Student: What is the starting design, and how does it sit on its target?

The target, a DsrE family protein from Colwelliaceae: MFKNLILAVSLLFTLFSGEVSAKVPEFSNGPVIAEYGPKVQIPGALENPKQQSFKIFFDISEPSEDGTINRNYNTVARFINMHVAAGVPKENLKIAMVIHGKATEEMLLNEFYQKRMEMDNVNDDLLAALLDNGVEIYVCGQSASYYQIGPAQLKPGINMALSAMTANLLLQQQGYILNPF

The starting minibinder, 67 residues long: MSELTKKEKRELIKERLREAYAANGKSPKQGDLALEALFSIYGESDYDEILEALERGEFLELFARMR

Co-folded model of the target and the binder:
């Protein structure tokens, strides 16, 4: 009886596990940013994707944890990958990032970042991929002044704004919508 | 054992997620992609919550918060 119960439980567990299809999300990178921005394909969730035109910006002030990718930059990569995978033409996406607070230091050229942090900025490749794909990056000049960061110390292609509030205002006046997450 | 460091917790999360994905017939690479996606939502302050979910087999609820 006890031996038969163990065998029955083991068989039921095996059958249950073997008959249940994979229930984990299937993440993939790309199609635009090949090494970042993992998303899940959701067939049919966006109507008329070729007709969509999106302007979005992300407001980012929290730095990454030591030695890890900043989740907010990866979220921007996810946004690009998921919408292009859904059929939105890449040229129909207008994306900006407003950087302030301690995240401002992550916008430094690596030689200046290394002097402050005594480590490489692991976000360099991700930020380069975002810039190469047309993401606009604005650094708060007030935050930059606080951290003693001049415009020449920033990665190429990053803009210094008067302030994060100023960049937020100008982007919204141009029809960008703030991502609320 | 007292407390794991943040680095040790990160490595444990990675291993447990790879195990969960392997149990579903997926490669370690697929587990690593899921880890990257998970960390787009959660940071170091959430490591204990993530580990508890993985220990209970309930980690899929963490993905329900995807945006």
């Amino acid at each position: 009886m006890f031996k038969n119960l163990i065998l029955a439980v083991s068989l039921l567990f095996t059958l249950f596990s073997g008959e249940v299809s994979a229930k984990v999300p299937e993440f993939s990178n790309g199609p635009v940013i090949a090494e970042y921005g993992p998303k899940v394909q959701i067939p049919g969730a966006l109507e008329n994707p070729k007709q969509q035109s999106f302007k979005i910006f992300f407001d980012i002030s929290e730095p990454s944890e030591d030695g890890t990718i900043n989740r907010n930059y990866n979220t921007v990569a996810r946004f690009i990958n998921m919408h292009v995978a859904a059929g939105v033409p890449k040229e129909n996406l207008k994306i900006a990032m407003v950087i302030h607070g301690k995240a401002t230091e992550e916008m430094l050229l690596n030689e200046f970042y290394q002097k402050r942090m005594e480590m490489d900025n692991v976000n360099d490749d991700l930020l380069a991929a975002l810039l190469d794909n047309g993401v606009e990056i604005y650094v708060c000049g007030q935050s930059a002044s606080y951290y003693q960061i001049g415009p020449a110390q920033l990665k190429p292609g990053i803009n210094m704004a008067l302030s994060a509030m100023t960049a937020n205002l100008l982007l919204q006046q141009q029809g960008y919508i703030l991502n609320p997450f | 054992m007292s407390e794991l460091t943040k680095k040790e917790k990160r490595e444990l999360i990675k291993e447990r997620l790879r195990e969960a994905y392997a149990a579903n017939g997926k490669s370690p690479k697929q587990g690593d992609l899921a880890l990257e996606a998970l960390f787009s939502i959660y940071g170091e302050s959430d490591y204990d919550e993530i580990l508890e979910a993985l220990e209970r087999g309930e980690f899929l609820e963490l993905f329900a918060r995807m945006r």

Tutor: It lies mainly along a target loop from Val24 to Phe27. The binder's Tyr21, Asn24, Lys26 and Leu60 gather around Val24, while its Leu33, Ala34, Ala37, Phe63 and Met66 meet Phe27. Other contacts reach the target's Pro38, Glu65, Thr68 and Phe181. All structures and changes in binding here are predictions rather than measurements. Each design is compared with the parent, the best design so far.

Student: What happens with the binder mutations Ala34 to Ile and Glu44 to Asn?

Tutor: Computed binding goes down. In the parent, Ala34 rests against target Phe27, and Glu44 makes a backbone hydrogen bond to target Glu65. The variant has no reliable placement, so its contacts are unknown. Isoleucine may crowd Phe27, but the two mutations cannot be separated.

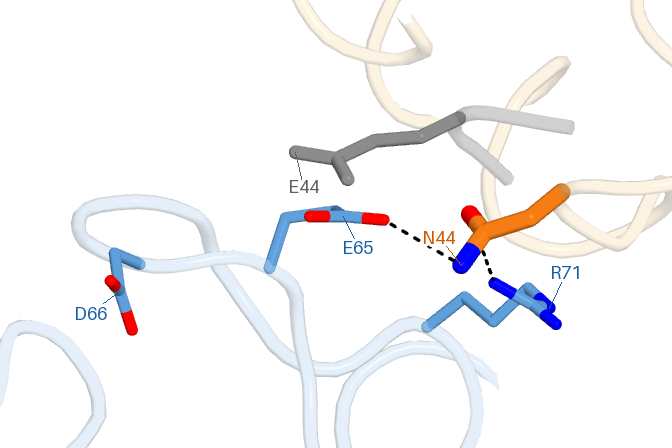
Glu44 to Asn near target Glu65, Asp66 and Arg71, with the old side chain gray, the new one orange and target residues blue. Each close-up shows one of several predicted models, with close polar atoms joined by dashes; the description keeps to bonds found in a majority of the models.

Student: And Phe63 to Asp?

Tutor: It scores below the parent, with no dependable binding arrangement. Phe63, in the binder's fourth helix, lies against target Pro25 and Phe27. A short, charged side chain probably makes a poor partner for those nonpolar rings.

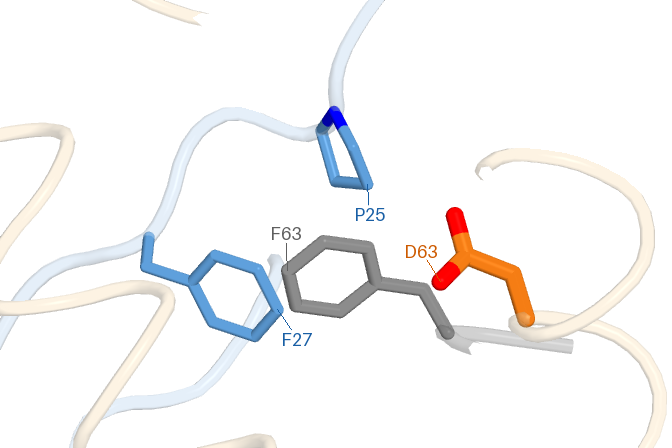
Phe63 to Asp beside target Pro25 and Phe27.

Student: What about Arg10 to Val with Arg67 to Ile?

Tutor: Computed binding is about unchanged. Val10 loses the arginine's contact with target Thr68. At the binder's tail, Ile67 still touches target Phe181 and adds a backbone hydrogen bond to target Arg78. Neither arginine looks essential, though gains and losses could be cancelling.

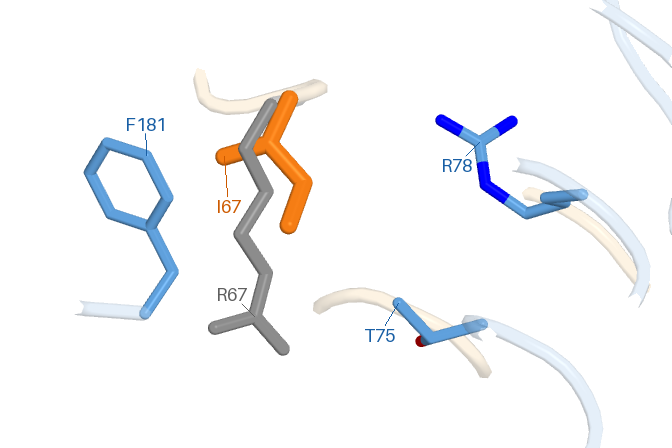
Arg67 to Ile with target Thr75, Arg78 and Phe181.

Student: How does Leu33 to Val fare alongside Phe39 to Trp?

Tutor: The design scores level with the parent. In the binder's second helix, Val33 keeps the contact with target Phe27 and adds Ser28, while Trp39 only grazes target Arg71, as phenylalanine does. Both mutations preserve hydrophobic character, which may explain the tolerance.

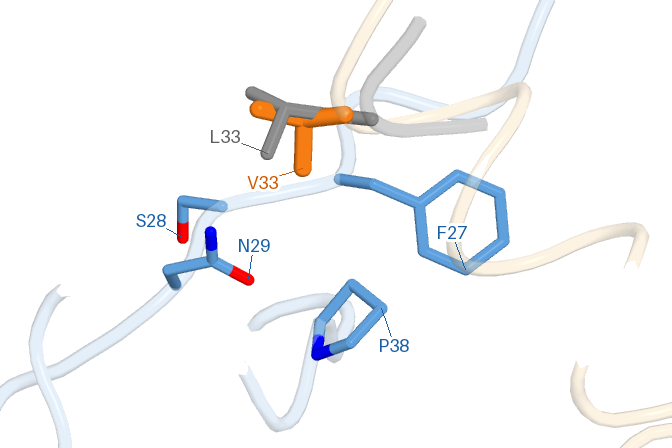
Leu33 to Val near target Phe27, Ser28, Asn29 and Pro38.

Student: Suppose Ser40 goes to Gln and Met66 to Asp?

Tutor: That lowers computed binding, and the placement becomes uncertain. The parent's Ser40 just brushes target Arg71, Asn74, Thr75 and Arg78, and its Met66 leans on target Phe27. Putting a charge by that ring is a plausible cost, although glutamine could contribute too.

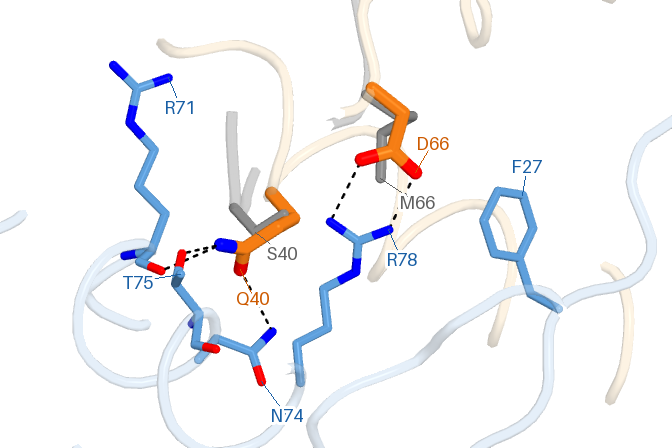
Ser40 to Gln and Met66 to Asp with target Phe27, Arg71, Asn74, Thr75 and Arg78.

Student: What does Glu44 to Lys do?

Tutor: It leaves computed binding much the same. Lysine removes the pairing of negative charges with target Glu65 and keeps both the packing and the backbone hydrogen bond. No salt bridge appears, so reversing the charge seems to offer little here.

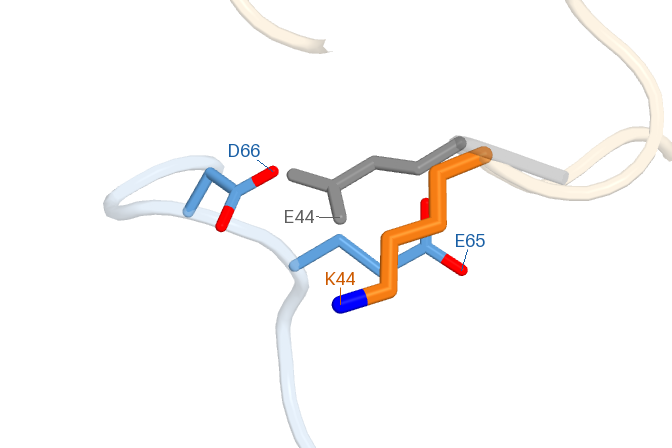
Glu44 to Lys near target Glu65 and Asp66.

Student: And Phe63 to Glu?

Tutor: Computed binding falls, and no trustworthy complex emerges. Glutamate reaches farther than aspartate, but it still replaces the ring against target Pro25 and Phe27 with a carboxylate, which is probably costly to shield from water.

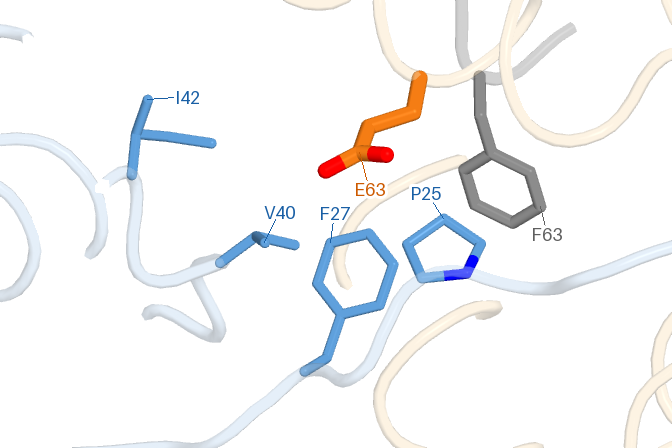
Phe63 to Glu with target Pro25, Phe27, Val40 and Ile42.

Student: What comes of Asn24 to Ile with Ala37 to Leu?

Tutor: This pair scores below the parent. Binder Asn24, in the first helix, touches target Val24, and binder Ala37 meets target Phe27 and Pro38. Hydrophobic replacements sound suitable for such neighbors, but their shapes may not fit. Without a reliable structure, neither can be singled out.

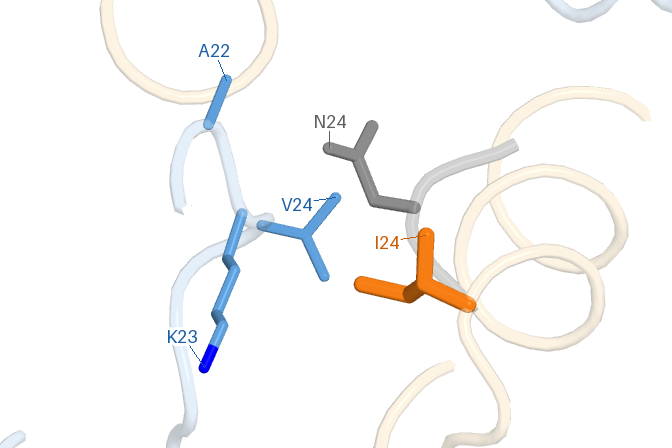
Asn24 to Ile beside target Ala22, Lys23 and Val24.

Student: How about Asn24 to Leu with Ala34 to Glu?

Tutor: Down goes computed binding, with the binder's position unresolved. Glutamate would bring bulk and charge to where Ala34 meets target Phe27. Leucine also replaces the asparagine against target Val24, so either site could be responsible.

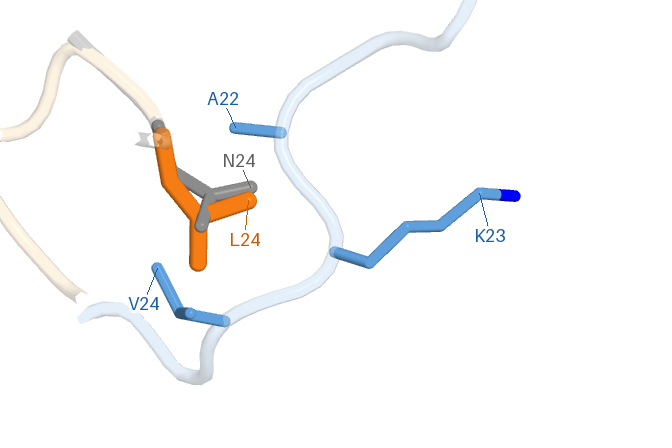
Asn24 to Leu, laid onto the parent's pose, near target Ala22, Lys23 and Val24.

Student: And Lys26 to Met together with Gly43 to Val?

Tutor: The design scores below the parent and lacks a convincing placement. Methionine cannot make the salt bridge that binder Lys26 forms with target Glu26. Valine might also strain the binder loop where Gly43 skims target Glu65 and Arg71.

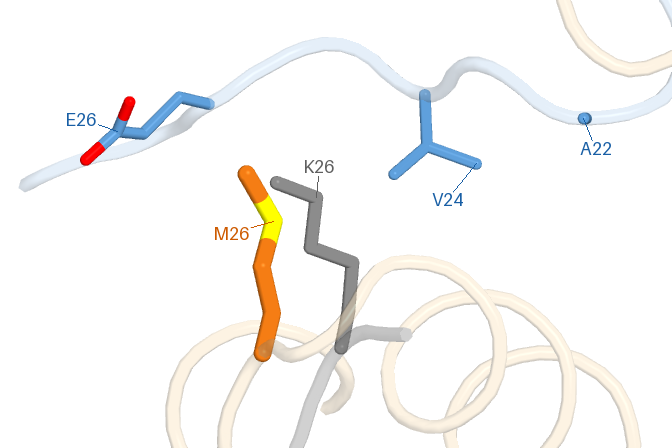
Lys26 to Met with target Ala22, Val24 and Glu26.

Student: What happens with Ser40 to Asn?

Tutor: Computed binding holds roughly steady. Unlike serine, asparagine packs against target Asn74 and hydrogen bonds to it, and binder Glu36 bonds to it as well. These bonds may merely replace ones made with water.

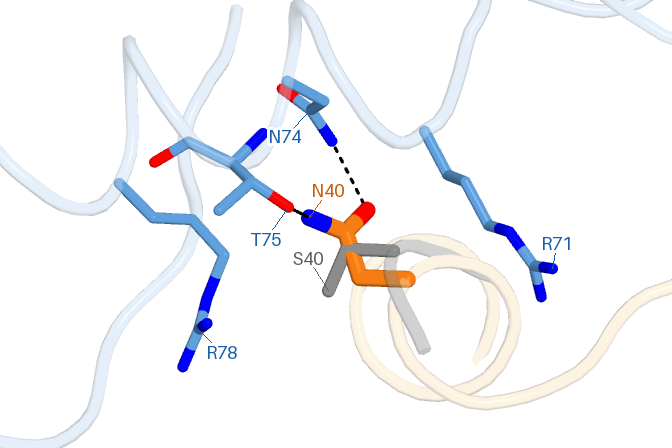
Ser40 to Asn among target Arg71, Asn74, Thr75 and Arg78.

Student: And Ser40 to Ile?

Tutor: Computed binding goes up sharply, making this the new parent. Where serine makes only glancing contact, isoleucine nestles against target Pro38, Asn74 and Arg78. Binder Leu33 also reaches target Ser28, and binder Glu36 hydrogen bonds to target Asn29 and Asn74. Since the similarly sized asparagine brings no gain, filling this space with a nonpolar side chain seems to be what helps.

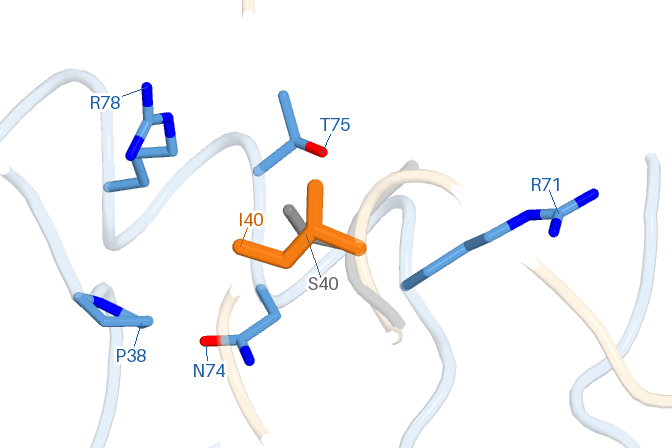
Ser40 to Ile among target Pro38, Arg71, Asn74, Thr75 and Arg78.

Student: What about Arg10 to Tyr with Ala34 to Arg?

Tutor: It scores far below the new parent, with no credible docking. Arg10 contacts target Thr68, and Ala34 sits against target Phe27. Every design that enlarges Ala34 loses ground, suggesting a tight space, but each carries a second mutation.

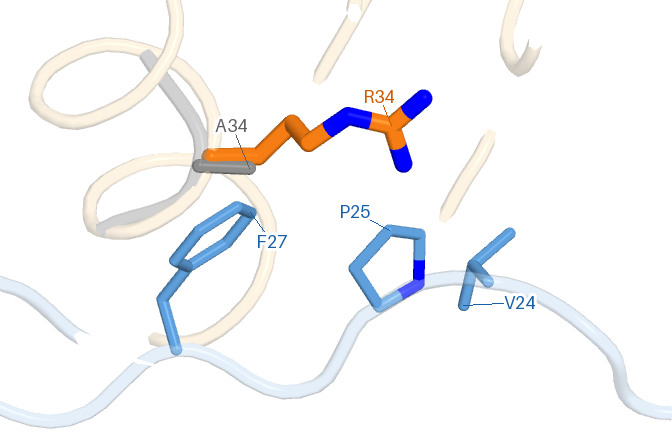
Ala34 to Arg, laid onto the parent's pose, near target Val24, Pro25 and Phe27.

Student: How do Ala37 to Met and Gly43 to Lys fare?

Tutor: Together they score above the parent, and both are carried forward. Met37 keeps alanine's contacts with target Phe27 and Pro38 and extends to Arg78, which binder Ile40 stops touching. Lys43 packs against target Arg71 despite their shared positive charge, and Ile40 gains a backbone hydrogen bond to that arginine. Long, flexible side chains may fill these gaps well, though neither mutation is assessed alone.

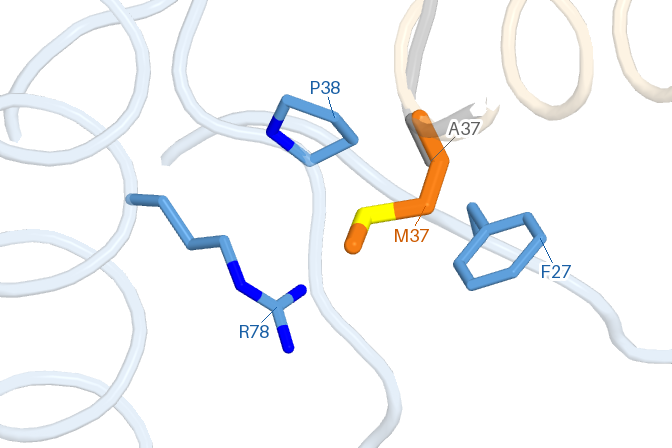
Ala37 to Met with target Phe27, Pro38 and Arg78.

Student: And Glu36 to Asp with Glu44 to Ser?

Tutor: Computed binding rises, and this design becomes the parent. Asp36 gives up glutamate's hydrogen bonds to target Asn29 and Asn74 and hardly reaches the target. Ser44 removes the like charge beside target Glu65 and hydrogen bonds to it through both backbone and side chain. That could explain the gain, but charge relief alone seems insufficient, given the earlier lysine, and Asp36 may contribute.

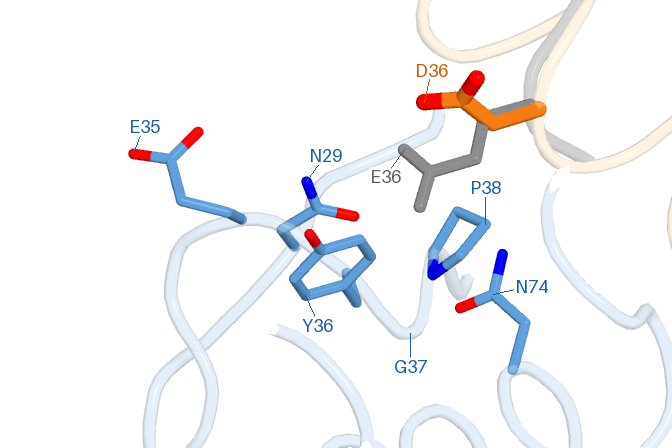
Glu36 to Asp near target Asn29, Glu35, Tyr36, Gly37, Pro38 and Asn74.

Student: What does Phe63 to Gln do?

Tutor: Computed binding drops steeply. Glutamine still touches target Pro25 and Phe27, so the contacts alone do not explain the loss. With both acids also scoring below their parent, the likely need is for a large nonpolar surface, beyond simply avoiding charge.

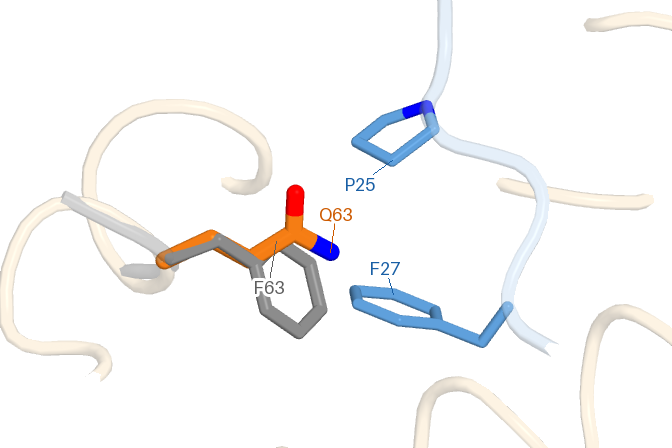
Phe63 to Gln beside target Pro25 and Phe27, with the old binder laid onto the new pose.

Student: Which design is best overall?

Tutor: The one carrying Glu36 to Asp, Ala37 to Met, Ser40 to Ile, Gly43 to Lys and Glu44 to Ser. It scores far above the start, with a confidently predicted interface that also includes a salt bridge from binder Lys43 to target Glu62.

Its sequence: MSELTKKEKRELIKERLREAYAANGKSPKQGDLALDMLFIIYKSSDYDEILEALERGEFLELFARMR

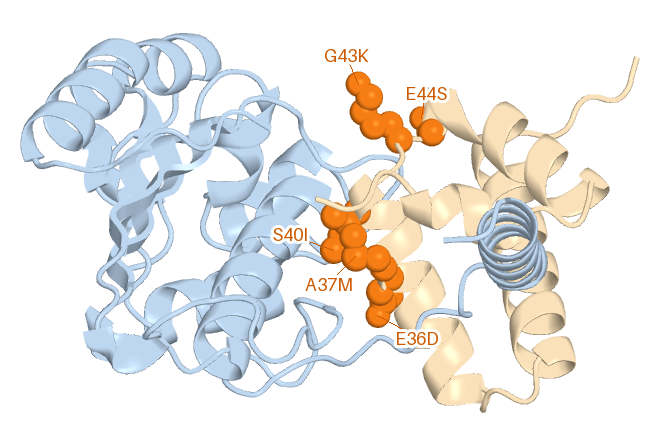
The whole final complex, with the target pale blue, the binder pale orange and side chains that differ from the start as orange spheres.

Student: So what does this target want from a binder?

Tutor: The predictions favor nonpolar cover over the target's Pro25, Phe27 and Pro38. The clearest evidence is for phenylalanine at binder position 63 and isoleucine at 40, which also meets target Asn74. From paired mutations, they more tentatively favor methionine at 37, lysine at 43, aspartate at 36 and a small hydrogen-bonding serine at 44, facing target Glu65.

They argue against polar or acidic replacements for binder Phe63. With less certainty, they also discourage enlarging Ala34, putting an acid at 66, making Asn24 hydrophobic or giving up the Lys26 salt bridge to target Glu26.